Substitutions in a nanobody against a YbjN domain-containing protein

Our target is a YbjN domain-containing protein from Sphingomonadaceae, or possibly one domain of it.

Here is its sequence: MKKRYFLLGLGLALGTLASSVQAKDDKPCGANMVCASDPNTIVAALQKAGYKAKLGKDGVGDPEIDSAASGYSFSIYFYDCVEHKQCAAIQFYVSFEADPQNTEAFANKWNTDKRFLRARVNDKKELVFDHDVSTIGGLNQTNFADLLEWMASALNDVRAYLNPKK

The site lies mostly on strands, where the target presents acidic D58 and D62, aromatic Y77, Y79 and Y93, and R120 near N122. Its loops add G59, V60, D123 and K124.

We start from this nanobody: QVQLQESGGGLVQAGGSLRLSCAASGRIDSSYVMGWFRQAPGTEREFVAAIPWSDRTTYYADSVKGRFTISIDKAKNTVYLQMNSLKPEDTAVYYCAAAENKHDVPGALYWGQGTQVTVSS

Backbone model:
């Protein structure tokens, strides 16, 4: 049988024929929208809403933004990227160092009582809170600002949760 | 718990190819990112490549981009590193790693014991 010759393929040698990698967000970010595909729109929207924003790269070279709210530093990680660009989603993320109170039951109680941030404990006994948001189609400024209010409110709840009255 | 076992290292001439395998035992969470690191004597461990378990996005260090390909076979619970056009500076112990998230790859939760790759000139 004739193999599908396909090479033209040579320009496709980068992917195992490039057939496996397509951007989920293949449209330009609209004017005045907030998009993971253009990290500077997220930086600008954070700053406009009164939050600091430091754009950098994560451990594999995708965009990352460091910010803070409610007395905590948090990160925004970028997901569903192609070659570190055209990212389609963001994740709000904060983690806390290992502590004996960080049990699966502890995290599950949070997940039962709270919205927005999900909690989990990893094998190092660190407590992780995160929330994923799709930006396909772009978020408008009001929508993104409200997500930041949710994050700030959730971080206040995290403080109370980690430091309960005795 | 996840245990990682590398294989496929060895001696190869410059310009040659080698394929490393990393077999994982135990359940790999769909959120995990699998990676390869390498360390030559007297140096810090350096990032080589990574691939999330649940999607096909791949990441490479600049020094290996275009020459190395990372891939996974979920059915065999295995990660591969295809290394082509090998150079003497690729000589190192190669480690497989599993990280909780792509942003935590340097702080991986699990590491293999390593496999030696030696590229002769």
């Amino acid at each position: 049988m004739k193999k599908r010759y396909f090479l033209l393929g040579l320009g496709l040698a980068l992917g195992t024929l490039a057939s496996s990698v397509q951007a989920k967000d293949d449209k330009p970010c609209g004017a005045n929208m907030v998009c993971a595909s253009d990290p500077n729109t997220i930086v600008a929207a954070l700053q406009k809403a009164g939050y600091k924003a430091k754009l950098g790269k994560d451990g594999v070279g995708d965009p990352e933004i460091d910010s803070a709210a409610s007395g905590y530093s948090f990160s925004i990680y970028f997901y569903d990227c192609v070659e570190h660009k055209q990212c389609a989603a963001i994740q709000f993320y904060v983690s806390f160092e290992a502590d004996p109170q960080n049990t699966e039951a502890f995290a599950n109680k949070w997940n039962t009582d709270k919205r927005f941030l999900r909690a989990r404990v990893n094998d190092k006994k660190e407590l992780v809170f995160d929330h994923d948001v799709s930006t396909i189609g772009g978020l408008n400024q009001t929508n993104f600002a409200d997500l930041l209010e949710w994050m700030a409110s959730a971080l206040n709840d995290v403080r109370a949760y980690l430091n309960p009255k005795k | 718990q996840v245990q990682l076992q590398e294989s496929g290292g060895g001696l190869v001439q410059a310009g040659g190819s080698l394929r490393l395998s990393c077999a994982a035992s135990g359940r790999i969470d769909s959120s995990y990112v699998m990676g390869w690191f390498r360390q030559a004597p007297g140096t810090e461990r350096e990032f080589v490549a990574a691939i999330p378990w649940s999607d096909r996005t791949t990441y490479y260090a600049d020094s290996v981009k275009g020459r190395f390909t990372i891939s996974i076979d979920k059915a065999k619970n295995t990660v591969y590193l295809q290394m082509n056009s090998l150079k003497p500076e690729d000589t190192a112990v190669y480690y497989c790693a599993a990280a909780e998230n792509k942003h935590d790859v340097p702080g991986a939760l699990y590491w293999g014991q390593g496999t030696q790759v030696t590229v002769s000139s």

Every structure and every effect on binding I describe is a computer prediction, with no measurement behind it. Substitutions are always in the binder, and each variant is built on the running best and compared with it.

We begin in CDR3 with E100L/H103F. E100 makes a salt bridge to target R120 and a hydrogen bond to target N122, while H103 rests against target D58, Y77 and Y93. If the binder is given this pair, it is predicted to bind worse. No reliable bound structure emerges, so we have no new contacts to read. Losing polar groups is a plausible cause, but we cannot divide the blame.

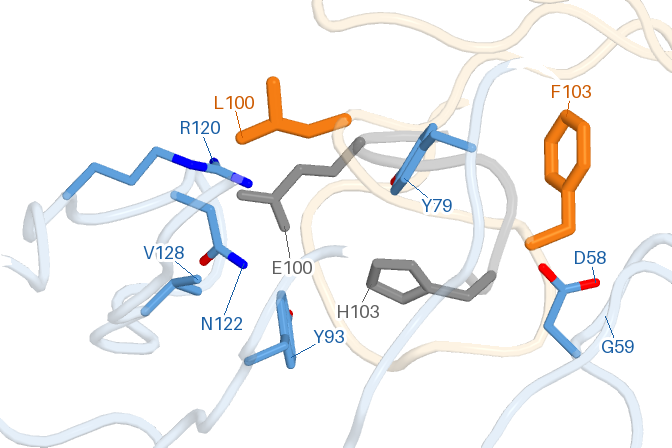
E100L/H103F is overlaid on the earlier pose, with old side chains in gray, new ones in orange, and target residues including D58, Y93 and R120 in blue. Each close-up shows one of several predicted models, with close polar atoms joined by dashes; the text follows the consensus of the predictions, so the two can differ.

Next is R56T/H103Y. R56, in CDR2, has no lasting contact, and H103 sits against target D58, Y77 and Y93. What this pair does, basically, is cut predicted binding sharply. The binder cannot be placed with confidence. Tyrosine may be too large for the histidine's space, though R56T could contribute.

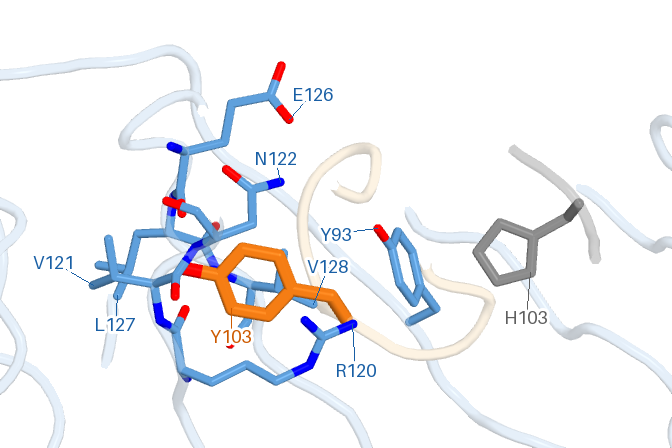
H103Y is overlaid on the earlier pose, with target Y93, R120 and N122.

Now take K102E/Y110R, both in CDR3. K102 forms salt bridges with target D58 and D62, lies against target V60 and Y79, and hydrogen bonds to the backbone of target F78. Y110 touches and hydrogen bonds to target D123. In the prediction, this variant looks like a far worse binder than the running best. Its placement is uncertain. A glutamate between aspartates would probably be repelled, and the tyrosine's bond may be lost too.

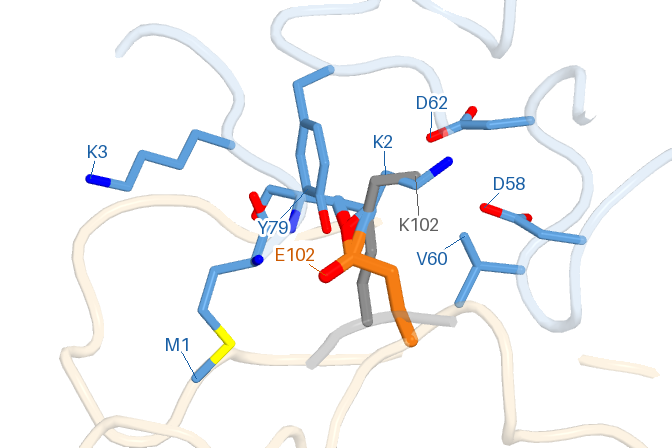
K102E is shown with target D58, V60, D62 and Y79.

D55G/R56G removes two CDR2 side chains, neither in steady contact with the target. Given these glycines, the binder is expected to bind better. They make no steady contact themselves, but binder H103 now also touches target Y79. Perhaps a more flexible CDR2 lets the binder settle differently, though the contacts do not establish that. We carry both substitutions forward.

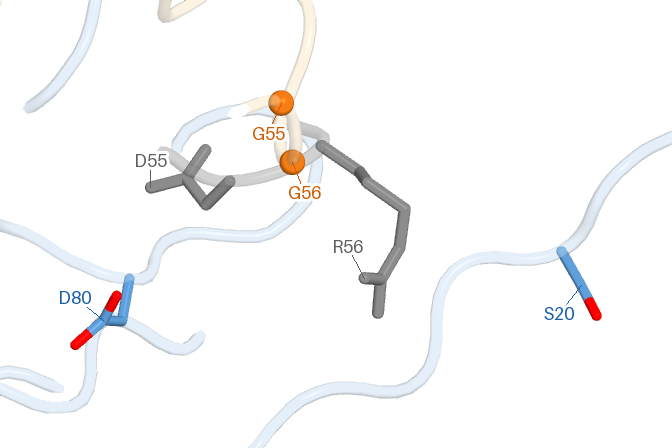
D55G/R56G is shown with target S20 and D80.

Back in CDR3, we have N101D/K102Y. N101 only grazes target Y79, Y93 and R120, whereas K102 bridges target D58 and D62. What the pair does is greatly reduce expected binding. There is no dependable pose to inspect. My reading is that removing a positive charge and adding a negative one suits this acidic patch poorly.

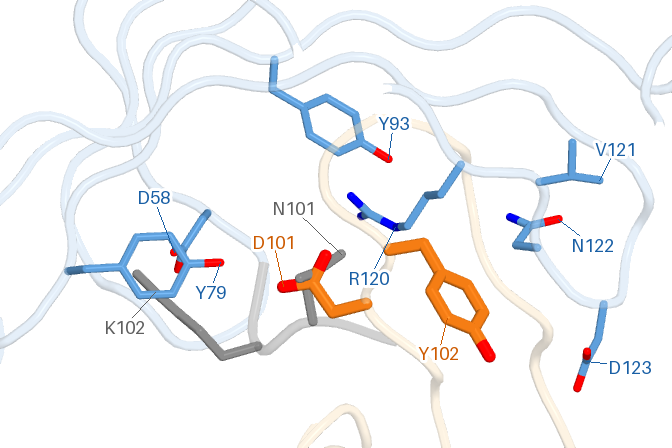
N101D/K102Y is overlaid on the earlier pose, with target D58, Y79, Y93 and R120.

P106S changes a CDR3 proline that leans on target G59. This variant looks, as modelled, like a better binder than the running best. The serine has no steady partner, and binder H103 loses its packing against target Y79, so the contacts do not explain the gain. Proline restricts the backbone, and releasing it may help the loop. We keep P106S.

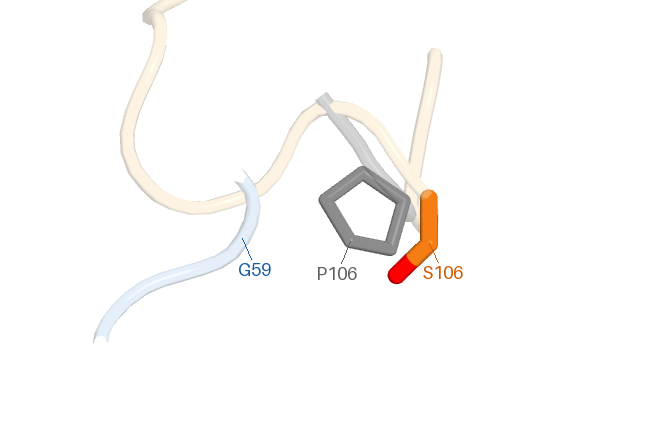
P106S is shown with target G59.

Now consider Y59G, in CDR2, where the tyrosine lies against target V60. If the binder is given this glycine, it is predicted to bind much worse. No convincing complex comes out. Since this is a single substitution, we can infer that the tyrosine matters, whether by covering the hydrophobic valine or by supporting the binder's own structure.

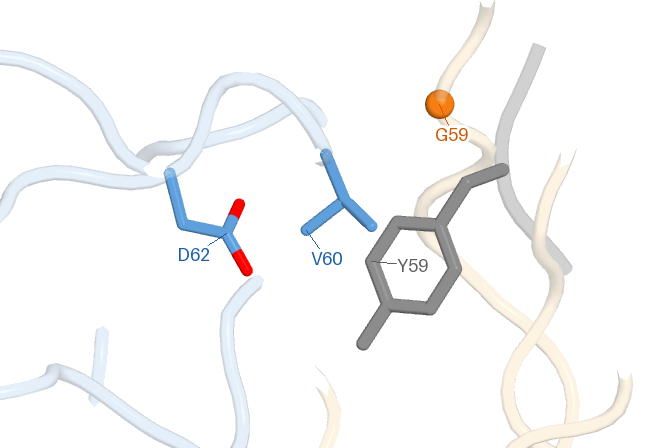
Y59G is shown with target V60 and D62.

E100D shortens the glutamate that pairs with target R120 and hydrogen bonds to target N122, near the like charge of target E126. Its effect is a steep drop in predicted binding. The aspartate holds no steady contact, and the binder adopts a different pose. The charge is unchanged, which suggests that reach matters here, down to a single methylene group.

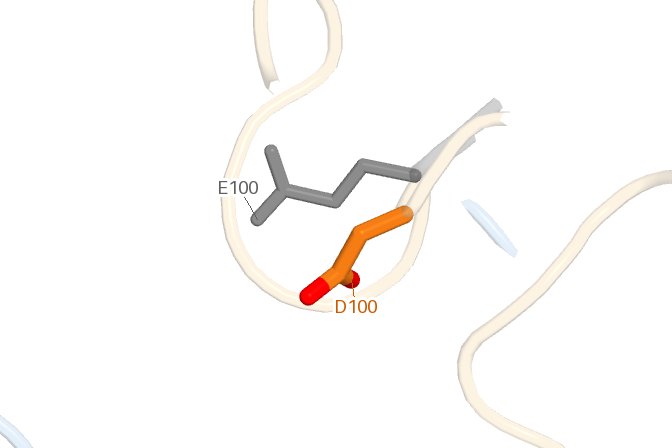
E100D is shown with the old binder overlaid on the new pose and no target residue drawn.

Y32E/K102M replaces a CDR1 tyrosine that hydrogen bonds to target D123, along with the lysine between target D58 and D62. Computationally, this looks like a much poorer binder than the running best. Its position on the target is unresolved. Methionine has roughly lysine's length without the charge, and glutamate could repel target D123, so either might hurt.

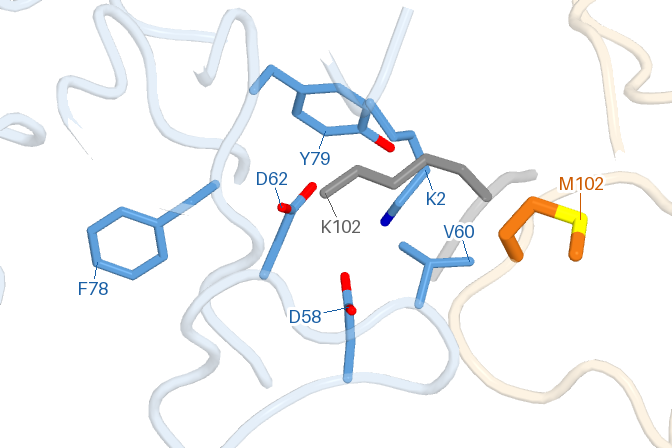
K102M is shown with target D58, V60, D62, F78 and Y79.

In CDR2 we next try G56E/Y59Q. G56 has no regular partner, and Y59 covers target V60. With these substitutions, the binder is expected to bind far worse. We get no trustworthy pose. As with Y59G, losing the ring could be responsible, although this variant also gives up a glycine and adds a charge.

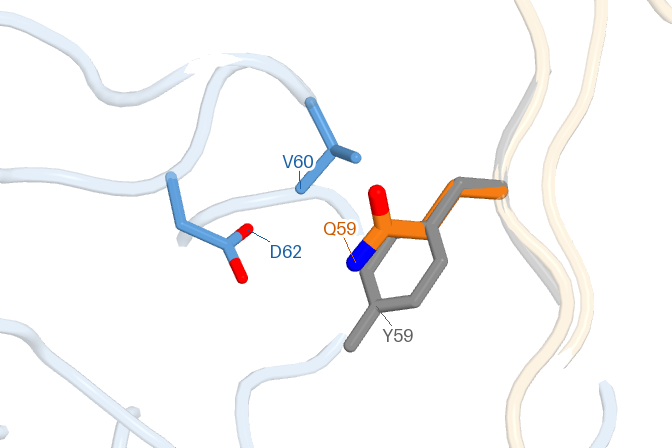
Y59Q is overlaid on the earlier pose, with target V60 and D62.

On to N101S/A108S in CDR3. N101 brushes target Y79 and Y93, and the backbone of A108 hydrogen bonds to target K124. What this pair does is reduce modelled binding. S101 just grazes target Y79, and S108 has no steady contact. Binder E100 trades its hydrogen bond to target N122 for one to the backbone of target D123, close to that residue's negative charge. Binder H103 also loses a backbone hydrogen bond to target G59. The cost may come from a shift spread along the loop.

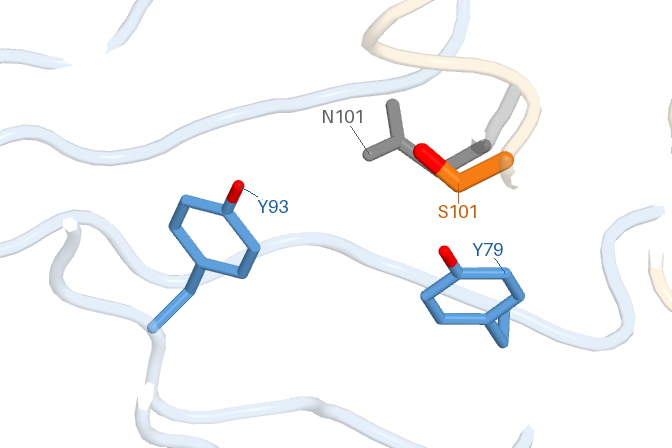
N101S is shown with target Y79 and Y93.

D29N/N101E changes a CDR1 aspartate with no steady contact, and that same asparagine beside target Y79 and Y93. The variant looks like a worse binder than the running best in the prediction. E101 does gain a salt bridge to target R120, but binder E100 loses its own, along with its hydrogen bond to target N122, and moves against target D123. The new glutamate seems to compete with its neighbour, so a new salt bridge need not be a net gain.

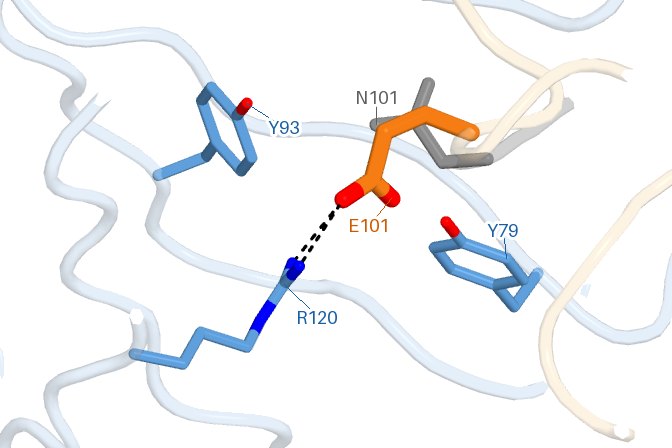
N101E is shown with target Y79, Y93 and R120.

Then comes S30P/G107D. S30, in CDR1, has no lasting contact, and G107, in CDR3, lightly touches target K124. If the binder is given both, it is predicted to bind better. P30 has no steady partner either, and D107 still only brushes that lysine. Elsewhere, binder D104 gains a hydrogen bond to target Y93, binder L109 reaches target N122, and binder E100 is no longer close to target E126. The substitutions may favor helpful loop shapes, though neither is tested alone. Both go forward.

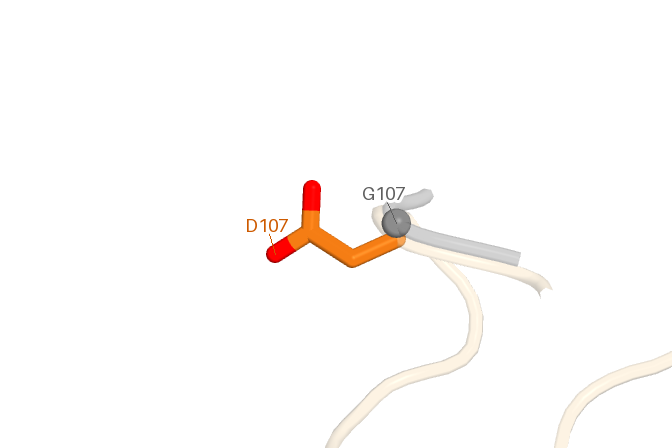
G107D is shown with no target residue near enough to be drawn.

K102Q puts a neutral amide in place of the lysine that bridges target D58 and D62. What it does, basically, is weaken predicted binding severely. Glutamine still lies against target V60 and Y79 and hydrogen bonds to target D62, but the salt bridges and the bond to target F78 are gone. Binder H103 leaves target Y93, and new hydrogen bonds from binder H103 and D104 to target D58 and Y77, respectively, do not compensate. This is our clearest evidence that the positive charge matters, and it fits every other replacement of K102.

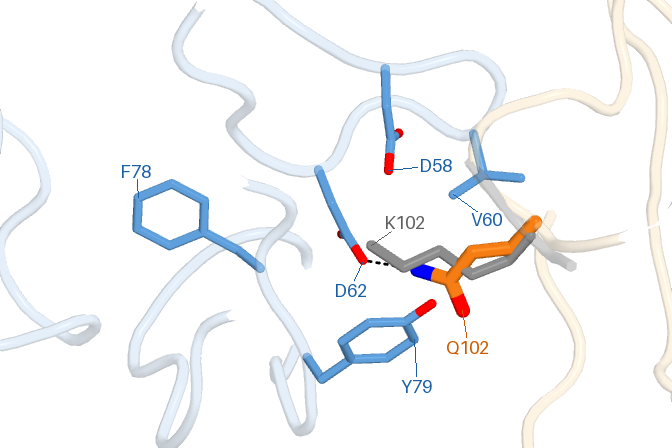
K102Q is shown with target D58, V60, D62, F78 and Y79.

Next door is H103Y/D104L. At this point H103 contacts target D58, Y77 and Y93 and hydrogen bonds to target Y79, while D104 hydrogen bonds to target Y93. As computed, this looks like a far weaker binder than the running best. Its pose is too uncertain to read. Larger, less polar side chains may disrupt the bonding to the target's tyrosine hydroxyls.

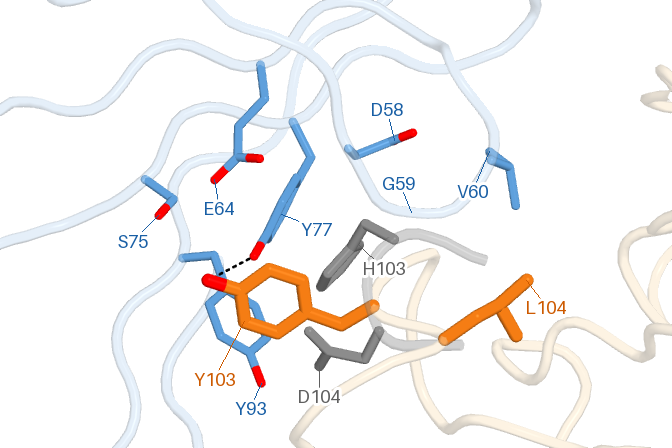
H103Y/D104L is shown with target D58, Y77 and Y93.

Y32V/L109I alters the tyrosine bonded to target D123 and the CDR3 leucine resting on target N122 and K124. Given this pair, the binder is expected to bind much worse. V32 has no steady contact, and I109 lies against target D123 and K124. Also lost are the hydrogen bonds from binder H103 to target Y79 and from binder A108 to target K124, and the packing of binder Y110 against target D123. The missing hydroxyl, isoleucine's different branching, or both could be unsettling the interface.

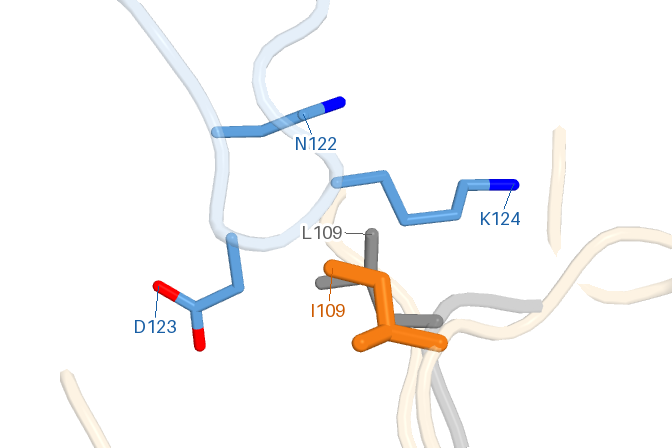
L109I is shown with target N122, D123 and K124.

Y32V/N101L changes that tyrosine at target D123 together with the asparagine skimming target Y79, Y93 and R120. The effect is a large loss of predicted binding. V32 again lacks a partner, L101 only skims the same residues and target Q91, and binder E100 loses its hydrogen bond to target N122. Every variant without Y32 fares badly, which points to its hydrogen bond, but each carries a second substitution.

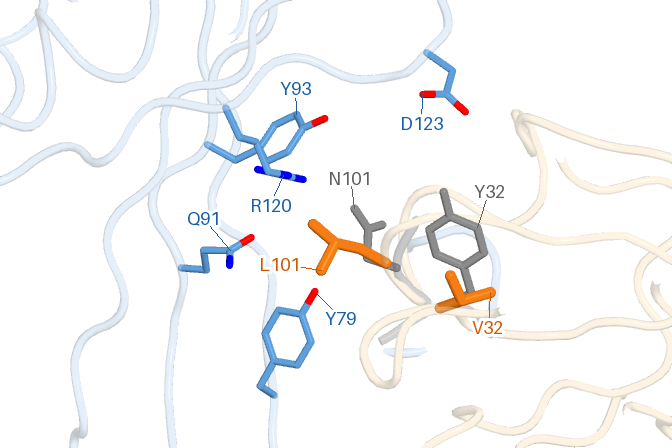
Y32V/N101L is shown with target Y79, Q91, Y93, R120 and D123.

Now take Y59F/H103M. Y59 lies on target V60, and H103 sits among target D58, Y77, Y79 and Y93. This variant looks, by prediction, like a far worse binder than the running best. No bound arrangement is well supported. Phenylalanine keeps the ring, so I suspect the loss of histidine's shape and hydrogen bonding, but the tyrosine's hydroxyl could matter too.

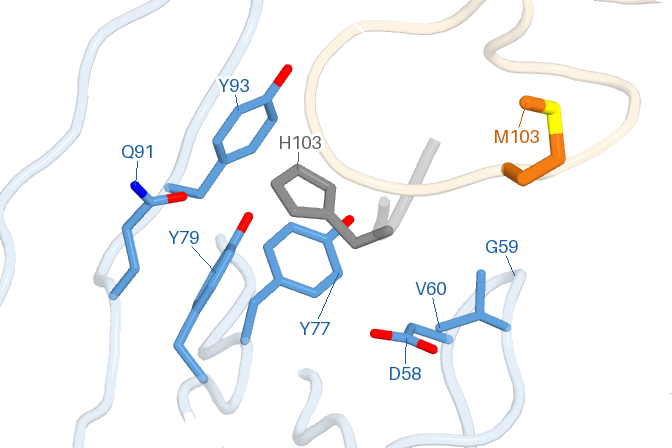
H103M is overlaid on the earlier pose, with target D58, Y77, Y79 and Y93.

The best design overall is therefore S30P/D55G/R56G/P106S/G107D. It is predicted to bind far better than the start, with moderate confidence in the modelled interface.

Here is its sequence: QVQLQESGGGLVQAGGSLRLSCAASGRIDPSYVMGWFRQAPGTEREFVAAIPWSGGTTYYADSVKGRFTISIDKAKNTVYLQMNSLKPEDTAVYYCAAAENKHDVSDALYWGQGTQVTVSS

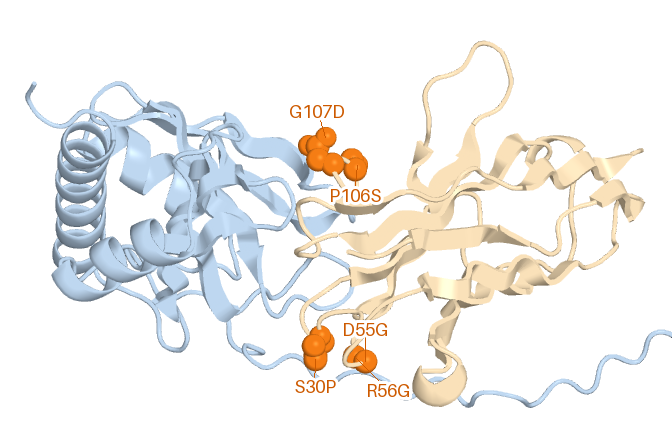
The final complex has the target in pale blue, the binder in pale orange, and the side chains that differ from the start as orange spheres.

So what does this target want? The predictions favor a lysine at binder position 102 to meet target D58 and D62, and a glutamate at 100, long enough to reach target R120 and N122. They favor tyrosine at binder position 59 against target V60, which binder F47 and V105 also touch. On the weaker evidence of paired substitutions, they favor polar H103 and D104 among the target's tyrosines, hydrogen-bonding Y32 and Y110 at target D123, and A108 and L109 beside target K124.

They disfavor neutralizing or reversing the binder's K102, shortening E100, placing a rival acid at 101, or trading the polar CDR3 contacts for greasy ones. The predicted gains come where the binder touches the target little or not at all: glycines at 55 and 56, serine at 106, and proline at 30 together with aspartate at 107. What the predictions favor, then, is keeping the charged and aromatic anchors and adjusting the loops around them.